# Substitutions in a minibinder against a bacterial anti-sigma factor antagonist

The target is a bacterial anti-sigma factor antagonist: MIRIEHRTLGDVHILDIEGRITIGEGTLHFREAVHRVIQQGGRNVLLNLAGVTHMDSSGIGELVSAYTAVGNRGGRLKLLHVPPRVREVLTITKLATVFEAFDDEAAAVESFR

The starting binder, and first template, is: QLFDFALNRAFDPEGLERFLSARSRALDEAERNGGPVPPEIQRQYESFLRAIDRAFAEAERRQ

Here is the predicted structure of the unmutated complex.
């Protein structure tokens, strides 16, 4: 099960994600939430992953797809509180060079300026 | 000249971005026309996911 809450701080759109970003319902709801931000004209997207309990390869694929979807519209997507196992997978695949990741929300929000 | 991600763990960031952008455009086009995603694009995405599966397996072994 996945739960996503959308909030804004200034012009930064924050998605607070809890639960599983896994093939099926998890990746579908995640993709829909990101697309909703894009449809609202959001260009600064911060994914708060603190509540993410599990992610599979489809979840990683959707994360990268969200990055490119936002980028294709002139925006930027950044990560907050990446779980240790997810960070390790991103490092092994060298996807860590793609994402800017933070462990402090205020610092992450400030980075969009 | 698409690239088989299943055989290469060291991915070129520019190549990845080009592929994912092309895939994003192909998905938009397929949705508009009601057709399938081009098979080559789908195959390469599946290969990319398999490379990530191997990374998950490697991460597990490090525990």
């Amino acid at each position: 099960m996945i739960r996503i809450e959308h909030r804004t701080l200034g012009d930064v759109h924050i998605l607070d994600i809890e639960g599983r970003i896994t093939i099926g319902e998890g990746t579908l709801h995640f993709r829909e939430a990101v697309h909703r931000v894009i449809q609202q004209g959001g260009r600064n997207v911060l994914l708060n992953l603190a509540g993410v309990t599990h992610m599979d390869s489809s979840g990683i694929g959707e994360l990268v797809s969200a990055y490119t979807a936002v980028g294709n519209r002139g925006g930027r997507l950044k990560l907050l509180h990446v779980p240790p196992r997810v960070r390790e997978v991103l490092t092994i695949t060298k996807l860590a060079t793609v994402f800017e990741a933070f462990d402090d929300e205020a610092a992450a929000v400030e980075s969009f300026r | 000249q698409l690239f088989d991600f299943a055989l290469n763990r060291a991915f070129d960031p520019e190549g990845l971005e080009r592929f994912l952008s092309a895939r994003s455009r192909a998905l938009d086009e397929a949705e508009r026309n009601g057709g399938p995603v081009p098979p080559e694009i789908q195959r390469q995405y599946e290969s990319f996911l398999r490379a990530i599966d191997r990374a998950f397996a490697e991460a597990e072994r490090r525990q």

All structures and binding outcomes here come from computation; none is measured.

## Round 1: p.Asp53Tyr

What is the predicted binding verdict on p.Asp53Tyr? Strongly unfavorable: much weaker binding.

Asp53, in the binder's third helix, hydrogen-bonds to Ser57 of the target. With tyrosine there, no reliable bound structure emerges. A short carboxylate is a good partner for a serine hydroxyl, and a bulky ring probably cannot take its place. The template keeps Asp53.

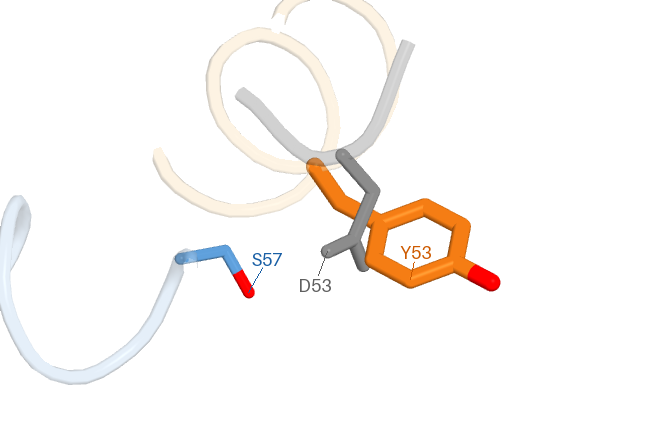
The p.Asp53Tyr site beside target Ser57, with the old side chain in gray, the new one in orange and the target in blue. Throughout, dashed lines are the polar contacts of just the one model drawn; only those that persist from model to model count as bonds in the text.

## Round 2: p.Ala55Thr

Is modelled binding worse or better with p.Ala55Thr? Worse.

Ala55, also in the third helix, rests against the target's Ile92. Threonine keeps that contact and reaches target Val89 and Thr93, while binder Asp28 gains a salt bridge to target Arg73. These additions do not explain the decline, though a branched, polar side chain may suit this greasy spot less well than a helix-friendly methyl group. Alanine stays.

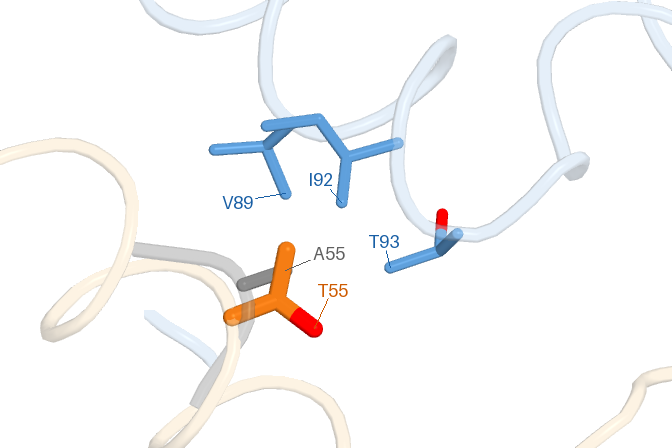
The p.Ala55Thr substitution with target Val89, Ile92 and Thr93.

## Round 3: p.Ser24Thr

Does p.Ser24Thr merit a keep, a cut or a shrug? A shrug; predicted binding is about flat.

Ser24, in the binder's second helix, only grazes target Asn72. Threonine forms a hydrogen bond to target Thr68 instead. Such a bond may do little more than replace one to water, which would explain the lack of benefit. The template is unchanged.

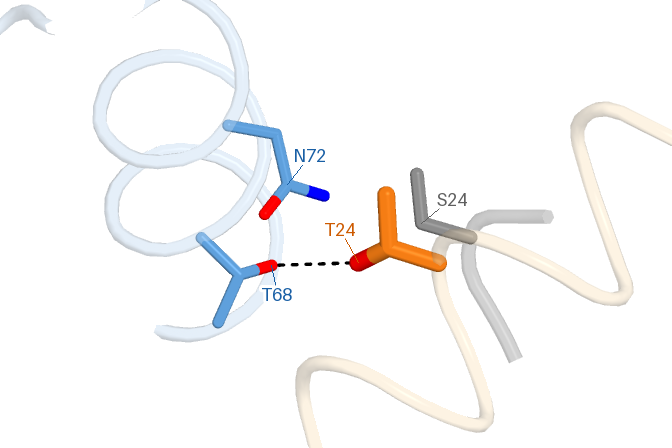
The p.Ser24Thr substitution near target Thr68 and Asn72.

## Round 4: p.Ile52Arg/p.Arg62Trp

Does p.Ile52Arg/p.Arg62Trp reduce the binder's computed affinity? Yes, sharply.

In the third helix, Ile52 lies against target Ser57 and Ile60, and Arg62 against target Ile92. The double variant cannot be placed on the target with confidence. Forcing a long, charged arginine into the largely nonpolar surroundings of position 52 is a plausible cause, but the tryptophan could contribute too. Neither is adopted.

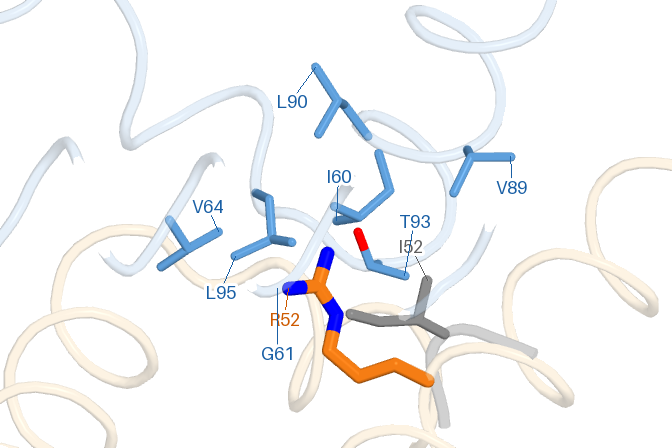
The p.Ile52Arg variant laid onto the earlier design's pose, among target residues including Ile60, Val64, Val89 and Leu95.

## Round 5: p.Glu58Lys/p.Ala59Arg

How does the prediction judge p.Glu58Lys/p.Ala59Arg? Very unfavorably: binding is far weaker.

Late in the binder's third helix, Glu58 touches target Ile92 and Ala59 touches target Glu88. Arginine might seem a natural partner for that glutamate, yet no dependable complex results. Crowding at position 59 or the added positive charge could be responsible; the pair does not separate these possibilities. Both are dropped.

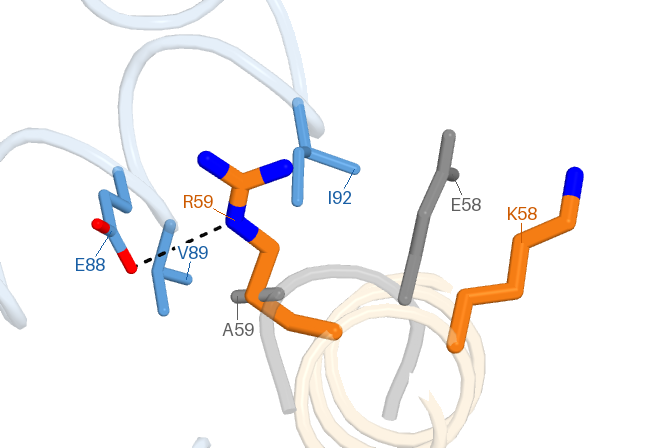
The p.Glu58Lys/p.Ala59Arg pair with target Glu88, Val89 and Ile92.

## Round 6: p.Asp53Gln/p.Glu58Ser

With p.Asp53Gln/p.Glu58Ser, is binding expected to be worse or better? Much worse.

These third-helix residues provide the hydrogen bond to target Ser57 and a contact with target Ile92, and without them the binder's placement is uncertain. Glutamine can hydrogen-bond, but it is longer than aspartate and uncharged. The result agrees with round 1 in suggesting a need for Asp53, although shortening Glu58 may also matter. The template stands.

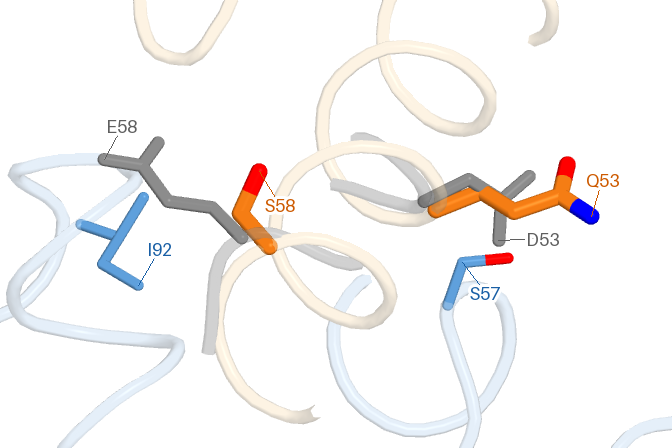
The p.Asp53Gln/p.Glu58Ser pair with target Ser57 and Ile92.

## Round 7: p.Leu20His/p.Phe56His

What is the call on p.Leu20His/p.Phe56His: keep, cut or indifferent? Cut; predicted binding worsens.

In the second helix, histidine retains the contacts of Leu20 with target Val64 and Thr68. In the third, Phe56 spans target Met55, Asp56, Ser57, Ile60 and Val89. Histidine there hydrogen-bonds to the Met55 backbone and still touches Asp56 and Val89, but gives up Ser57 and Ile60. Reduced hydrophobic packing may outweigh the new bond, though either substitution could carry the cost.

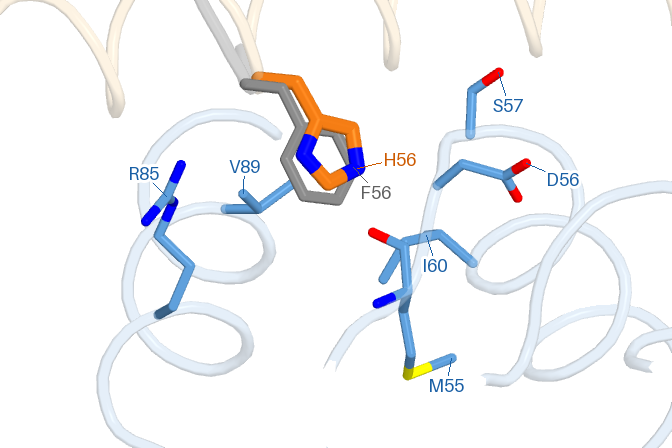
The p.Phe56His substitution with target Met55, Asp56, Ser57, Ile60, Arg85 and Val89.

## Round 8: p.Leu20Asp

Does p.Leu20Asp lower the modelled affinity? Yes, it lowers it.

Aspartate at this second-helix position still meets target Val64 and Thr68, adds a contact with target Ser65 and hydrogen-bonds to Thr68. The likely drawback is a charge pressed against the valine: stripping water from a carboxylate is expensive, and the hydrogen bond may not repay it. Leucine remains in the template.

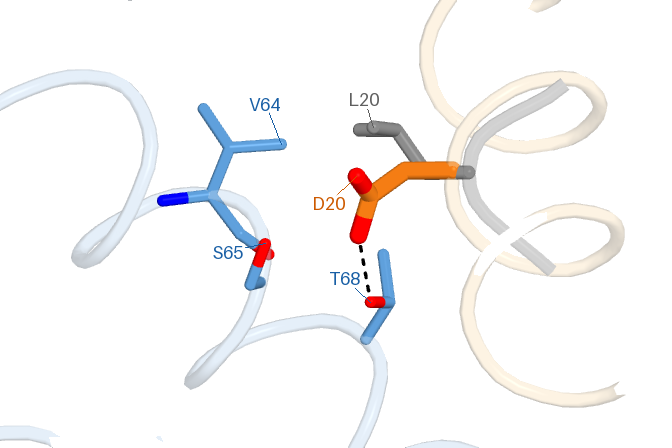
The p.Leu20Asp substitution with target Val64, Ser65 and Thr68.

## Round 9: p.Arg23Trp

What binding verdict is computed for p.Arg23Trp? Favorable: stronger binding.

Arg23, in the second helix, scarcely reaches target Ser65, whereas tryptophan hydrogen-bonds to it. The helix's other contacts rearrange. Binder Leu20 moves from target Val64 and Thr68 to Val98, binder Leu16 meets target Lys94, and a backbone hydrogen bond from binder Ser24 to target Asn72 replaces the bond from binder Ser21. The rigid indole, which can both donate a hydrogen bond and cover surface, may seat the helix better than a flexible arginine. Trp23 enters the template.

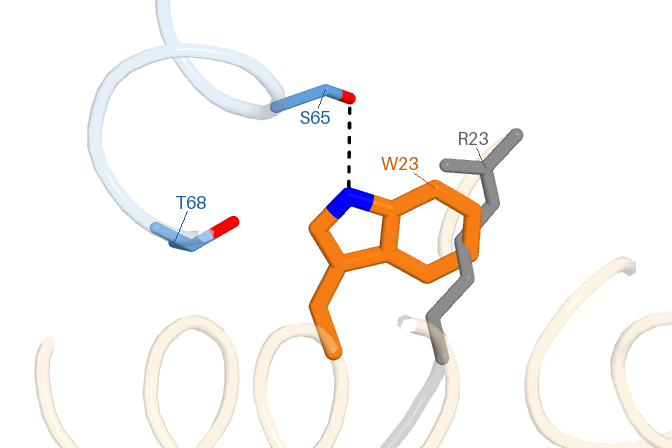
The p.Arg23Trp substitution beside target Ser65 and Thr68.

## Round 10: p.Ala10Lys

Is predicted binding worse or better with p.Ala10Lys? Worse.

Position 10, in the binder's first helix, has no consistent contact with the target as either residue. However, binder Leu16 loses its packing against target Lys94 and Leu95, while binder Ala6 picks up target Thr93. The effect therefore looks indirect, perhaps a disturbance of how the first two helices sit. Ala10 is retained.

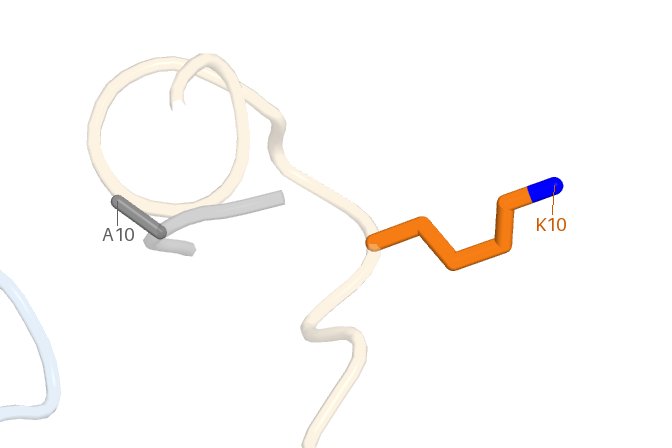
The p.Ala10Lys site, with the old binder laid onto the new pose and no target residue close enough to draw.

## Round 11: p.Ala59Val

Should p.Ala59Val be kept, cut or treated as neutral? Kept; modelled binding improves.

Valine preserves this third-helix contact with target Glu88 and extends it to target Val89. Binder Ile52 also gains target Thr93, although binder Arg62 loses its salt bridge to Glu88 and its contact with target Ile92. A compact hydrophobic group seems to fill the available room, which the long arginine of round 5 may have overrun. Val59 joins Trp23 in the template.

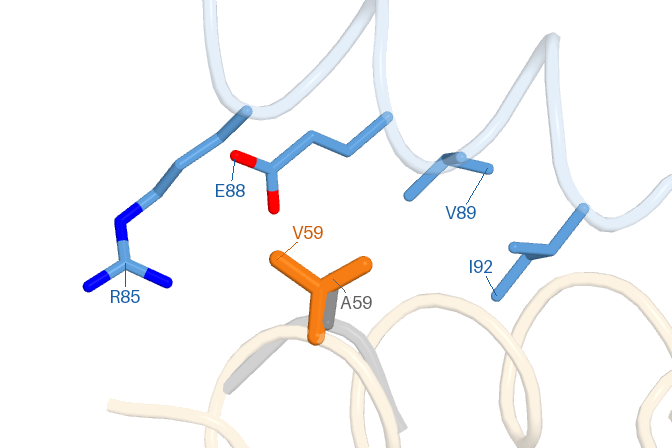
The p.Ala59Val substitution with target Arg85, Glu88, Val89 and Ile92.

## Round 12: p.Leu20Ile/p.Glu60Asp

Does p.Leu20Ile/p.Glu60Asp reduce the expected affinity? No, it raises it.

Both changes are conservative. Ile20, in the second helix, packs against target Val98 as leucine does, and Asp60, in the third, maintains the salt bridge to target Arg85. Because the partners are the same, the contacts do not account for the gain, and neither substitution can be credited alone. Both are carried forward.

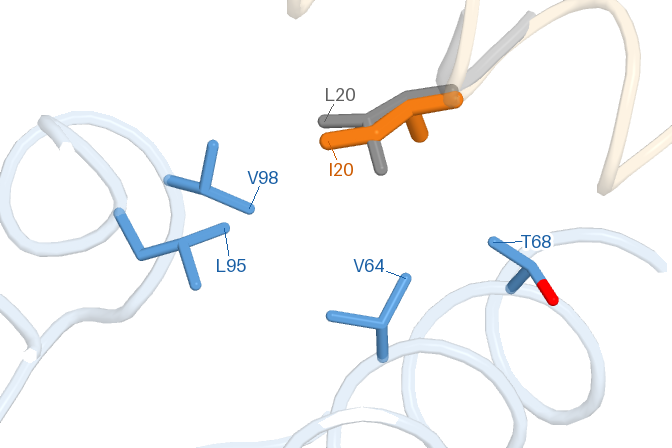
The p.Leu20Ile substitution with target Val64, Thr68, Leu95 and Val98.

## Round 13: p.Ile52Tyr

Where does the prediction come down on p.Ile52Tyr? Firmly against: much weaker binding.

In the template's third helix, Ile52 touches target Ser57, Ile60 and Thr93. Tyrosine keeps these, adds target Val89 and Leu95, and hydrogen-bonds to Thr93. Its neighbors pay, however: binder Phe48 loses Leu95, and binder Glu58 loses target Ile92. As with arginine in round 4, the side chain is probably too large or too polar for the site. Isoleucine stays.

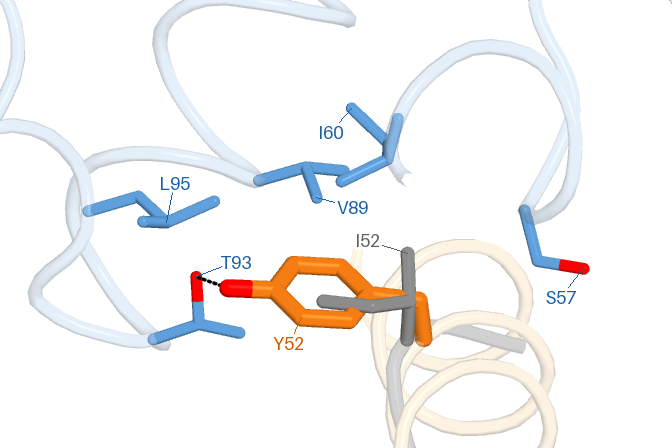
The p.Ile52Tyr substitution among target Ser57, Ile60, Val89, Thr93 and Leu95.

## Round 14: p.Leu27Lys

Does computed binding get worse or better with p.Leu27Lys? It gets worse.

Leu27 sits a turn beyond Trp23 in the binder's second helix and leans on target Ser65. Lysine makes no lasting contact with the target. Its flexible, charged side chain presumably prefers water, leaving the serine less well covered. The template keeps leucine.

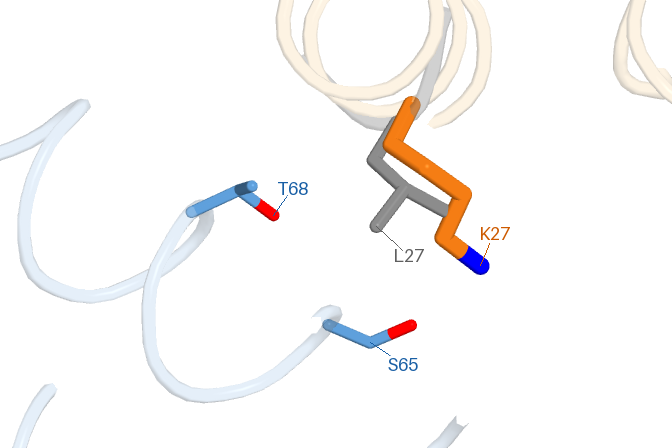
The p.Leu27Lys substitution near target Ser65 and Thr68.

## Round 15: p.Leu49His

Keep, cut or indifferent for p.Leu49His? Cut; predicted binding falls steeply.

Leu49, in the third helix, packs against target Ser57. Histidine hydrogen-bonds to that serine and also touches target Ser58, but the binder shifts on the target. Binder Phe11 loses target Thr93, binder Leu16 trades target Lys94 for Val98, and binder Ile20 moves from Val98 to target Val64 and Thr68. The new polar contact appears to come at the expense of the wider fit, so Leu49 remains.

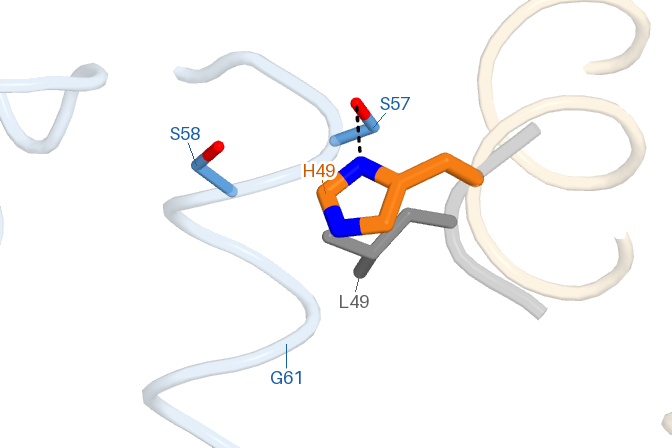
The p.Leu49His substitution with target Ser57, Ser58 and Gly61.

## Round 16: p.Leu16Ala

Is the modelled affinity reduced by p.Leu16Ala? Yes, greatly.

Leu16, early in the second helix, lies against target Lys94 and Leu95; alanine merely brushes target Val98. Further along the helix, binder Ser24 loses its backbone bond to target Asn72, binder Leu27 leaves target Ser65, and binder Glu31 loses its salt bridge to target Arg73. This suggests that the leucine's bulk anchors the whole helix, in keeping with round 10. Leu16 is retained.

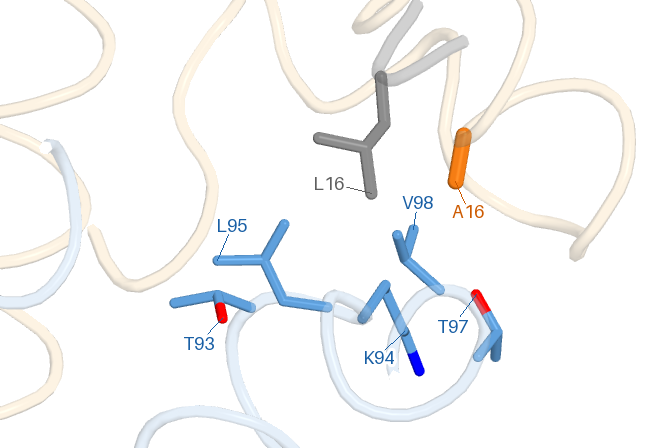
The p.Leu16Ala substitution with target Thr93, Lys94, Leu95, Thr97 and Val98.

## Round 17: p.Ile20Val/p.Leu49Ser

What is the expected verdict on p.Ile20Val/p.Leu49Ser? Highly unfavorable: binding weakens a great deal.

In the second helix, Val20 contacts target Val64 and Thr68 instead of Val98. In the third, Ser49 replaces packing against target Ser57 with a hydrogen bond. The binder shifts again, its Phe11, Leu16 and Trp23 parting from target Thr93, Lys94 and Ser65, respectively. The resemblance to round 15 points toward a polar residue at 49, but the smaller valine may share the blame. Neither is kept.

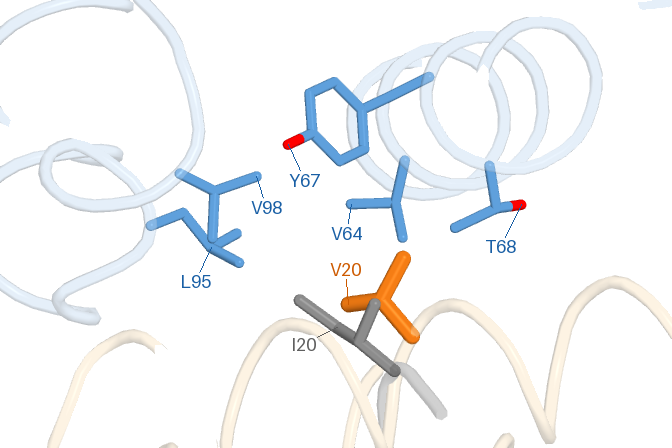
The p.Ile20Val substitution with target Val64, Tyr67, Thr68, Leu95 and Val98.

## Round 18: p.Pro13Ala/p.Gln44Ala

Is binding predicted to be worse or better with p.Pro13Ala/p.Gln44Ala? Neither; it is essentially unchanged.

Neither Pro13, in the second helix, nor Gln44, in the third, engages the target consistently. Ala13 just skims target Lys94, and Ala44 stays out of steady contact. Both positions appear peripheral, and the template carries on without these substitutions.

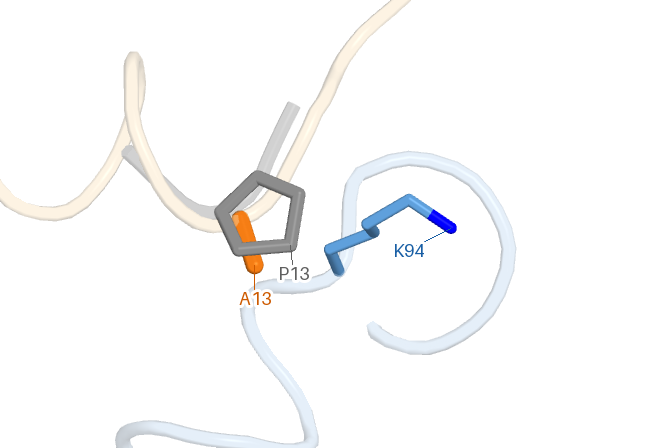
The p.Pro13Ala substitution near target Lys94.

## Round 19: p.Ile52His/p.Asp53Tyr

Is p.Ile52His/p.Asp53Tyr one to keep, one to cut or a toss-up? One to cut; computed binding is far worse.

These adjacent third-helix residues normally pack against target Ser57, Ile60 and Thr93 and hydrogen-bond to Ser57. With both replaced by rings, no trustworthy bound arrangement is found. Tyr53 alone has that effect in round 1, so the histidine's share is unknown. The template is left as it is.

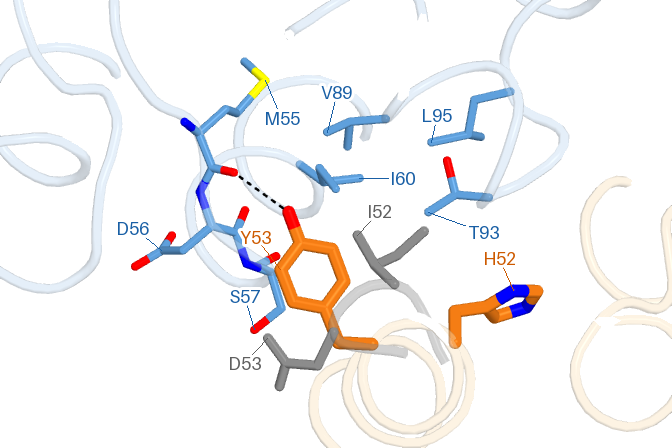
The p.Ile52His/p.Asp53Tyr pair among target residues including Ser57, Ile60, Val89 and Thr93.

## The resulting design

The best design is the template from round 12, carrying p.Leu20Ile/p.Arg23Trp/p.Ala59Val/p.Glu60Asp. It is predicted to bind far better than the starting binder, with a confidently modelled interface.

Its sequence is: QLFDFALNRAFDPEGLERFISAWSRALDEAERNGGPVPPEIQRQYESFLRAIDRAFAEVDRRQ

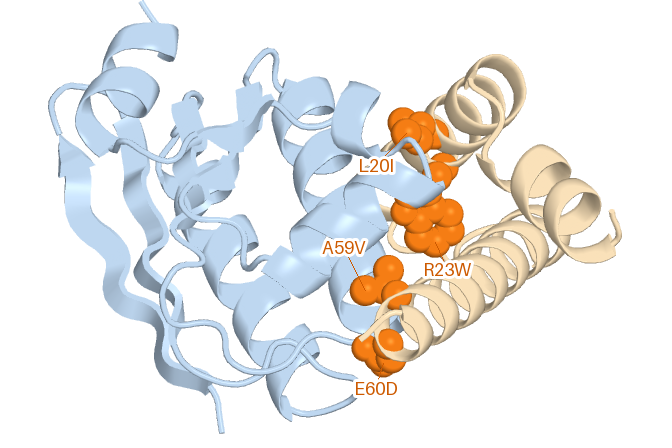
The whole final complex, with the target in pale blue, the binder in pale orange and the side chains that differ from the start as orange spheres.

## What this target wants from a binder

Along the binder's third helix, the predictions favor closely fitted nonpolar side chains: Leu49 against target Ser57, Ile52 against target Ile60 and Thr93, a small Ala55 against target Ile92, and Val59 against target Glu88 and Val89. Phe56 covers the patch around target Met55, Ile60 and Val89, though it is only tested in a pair. Short acidic residues supply the polar links, Asp53 to target Ser57 and Asp60 to target Arg85.

Along the second helix, they favor a full-sized Leu16 against target Lys94 and Leu95, an aliphatic residue such as Ile20 near target Val98, and Trp23 and Leu27 at target Ser65, with the tryptophan providing a hydrogen bond. Binder positions 13, 24 and 44 tolerate the modest changes tried.

The predictions disfavor larger or polar residues at binder position 52, replacing Asp53, polar residues at 49 and 55, charges at 20 and 27, and trimming Leu16. Even lysine at position 10, with no steady contact of its own, is disfavored. An extra hydrogen bond or contact is a poor guide here: the favored designs preserve the hydrophobic fit that holds both helices against the target.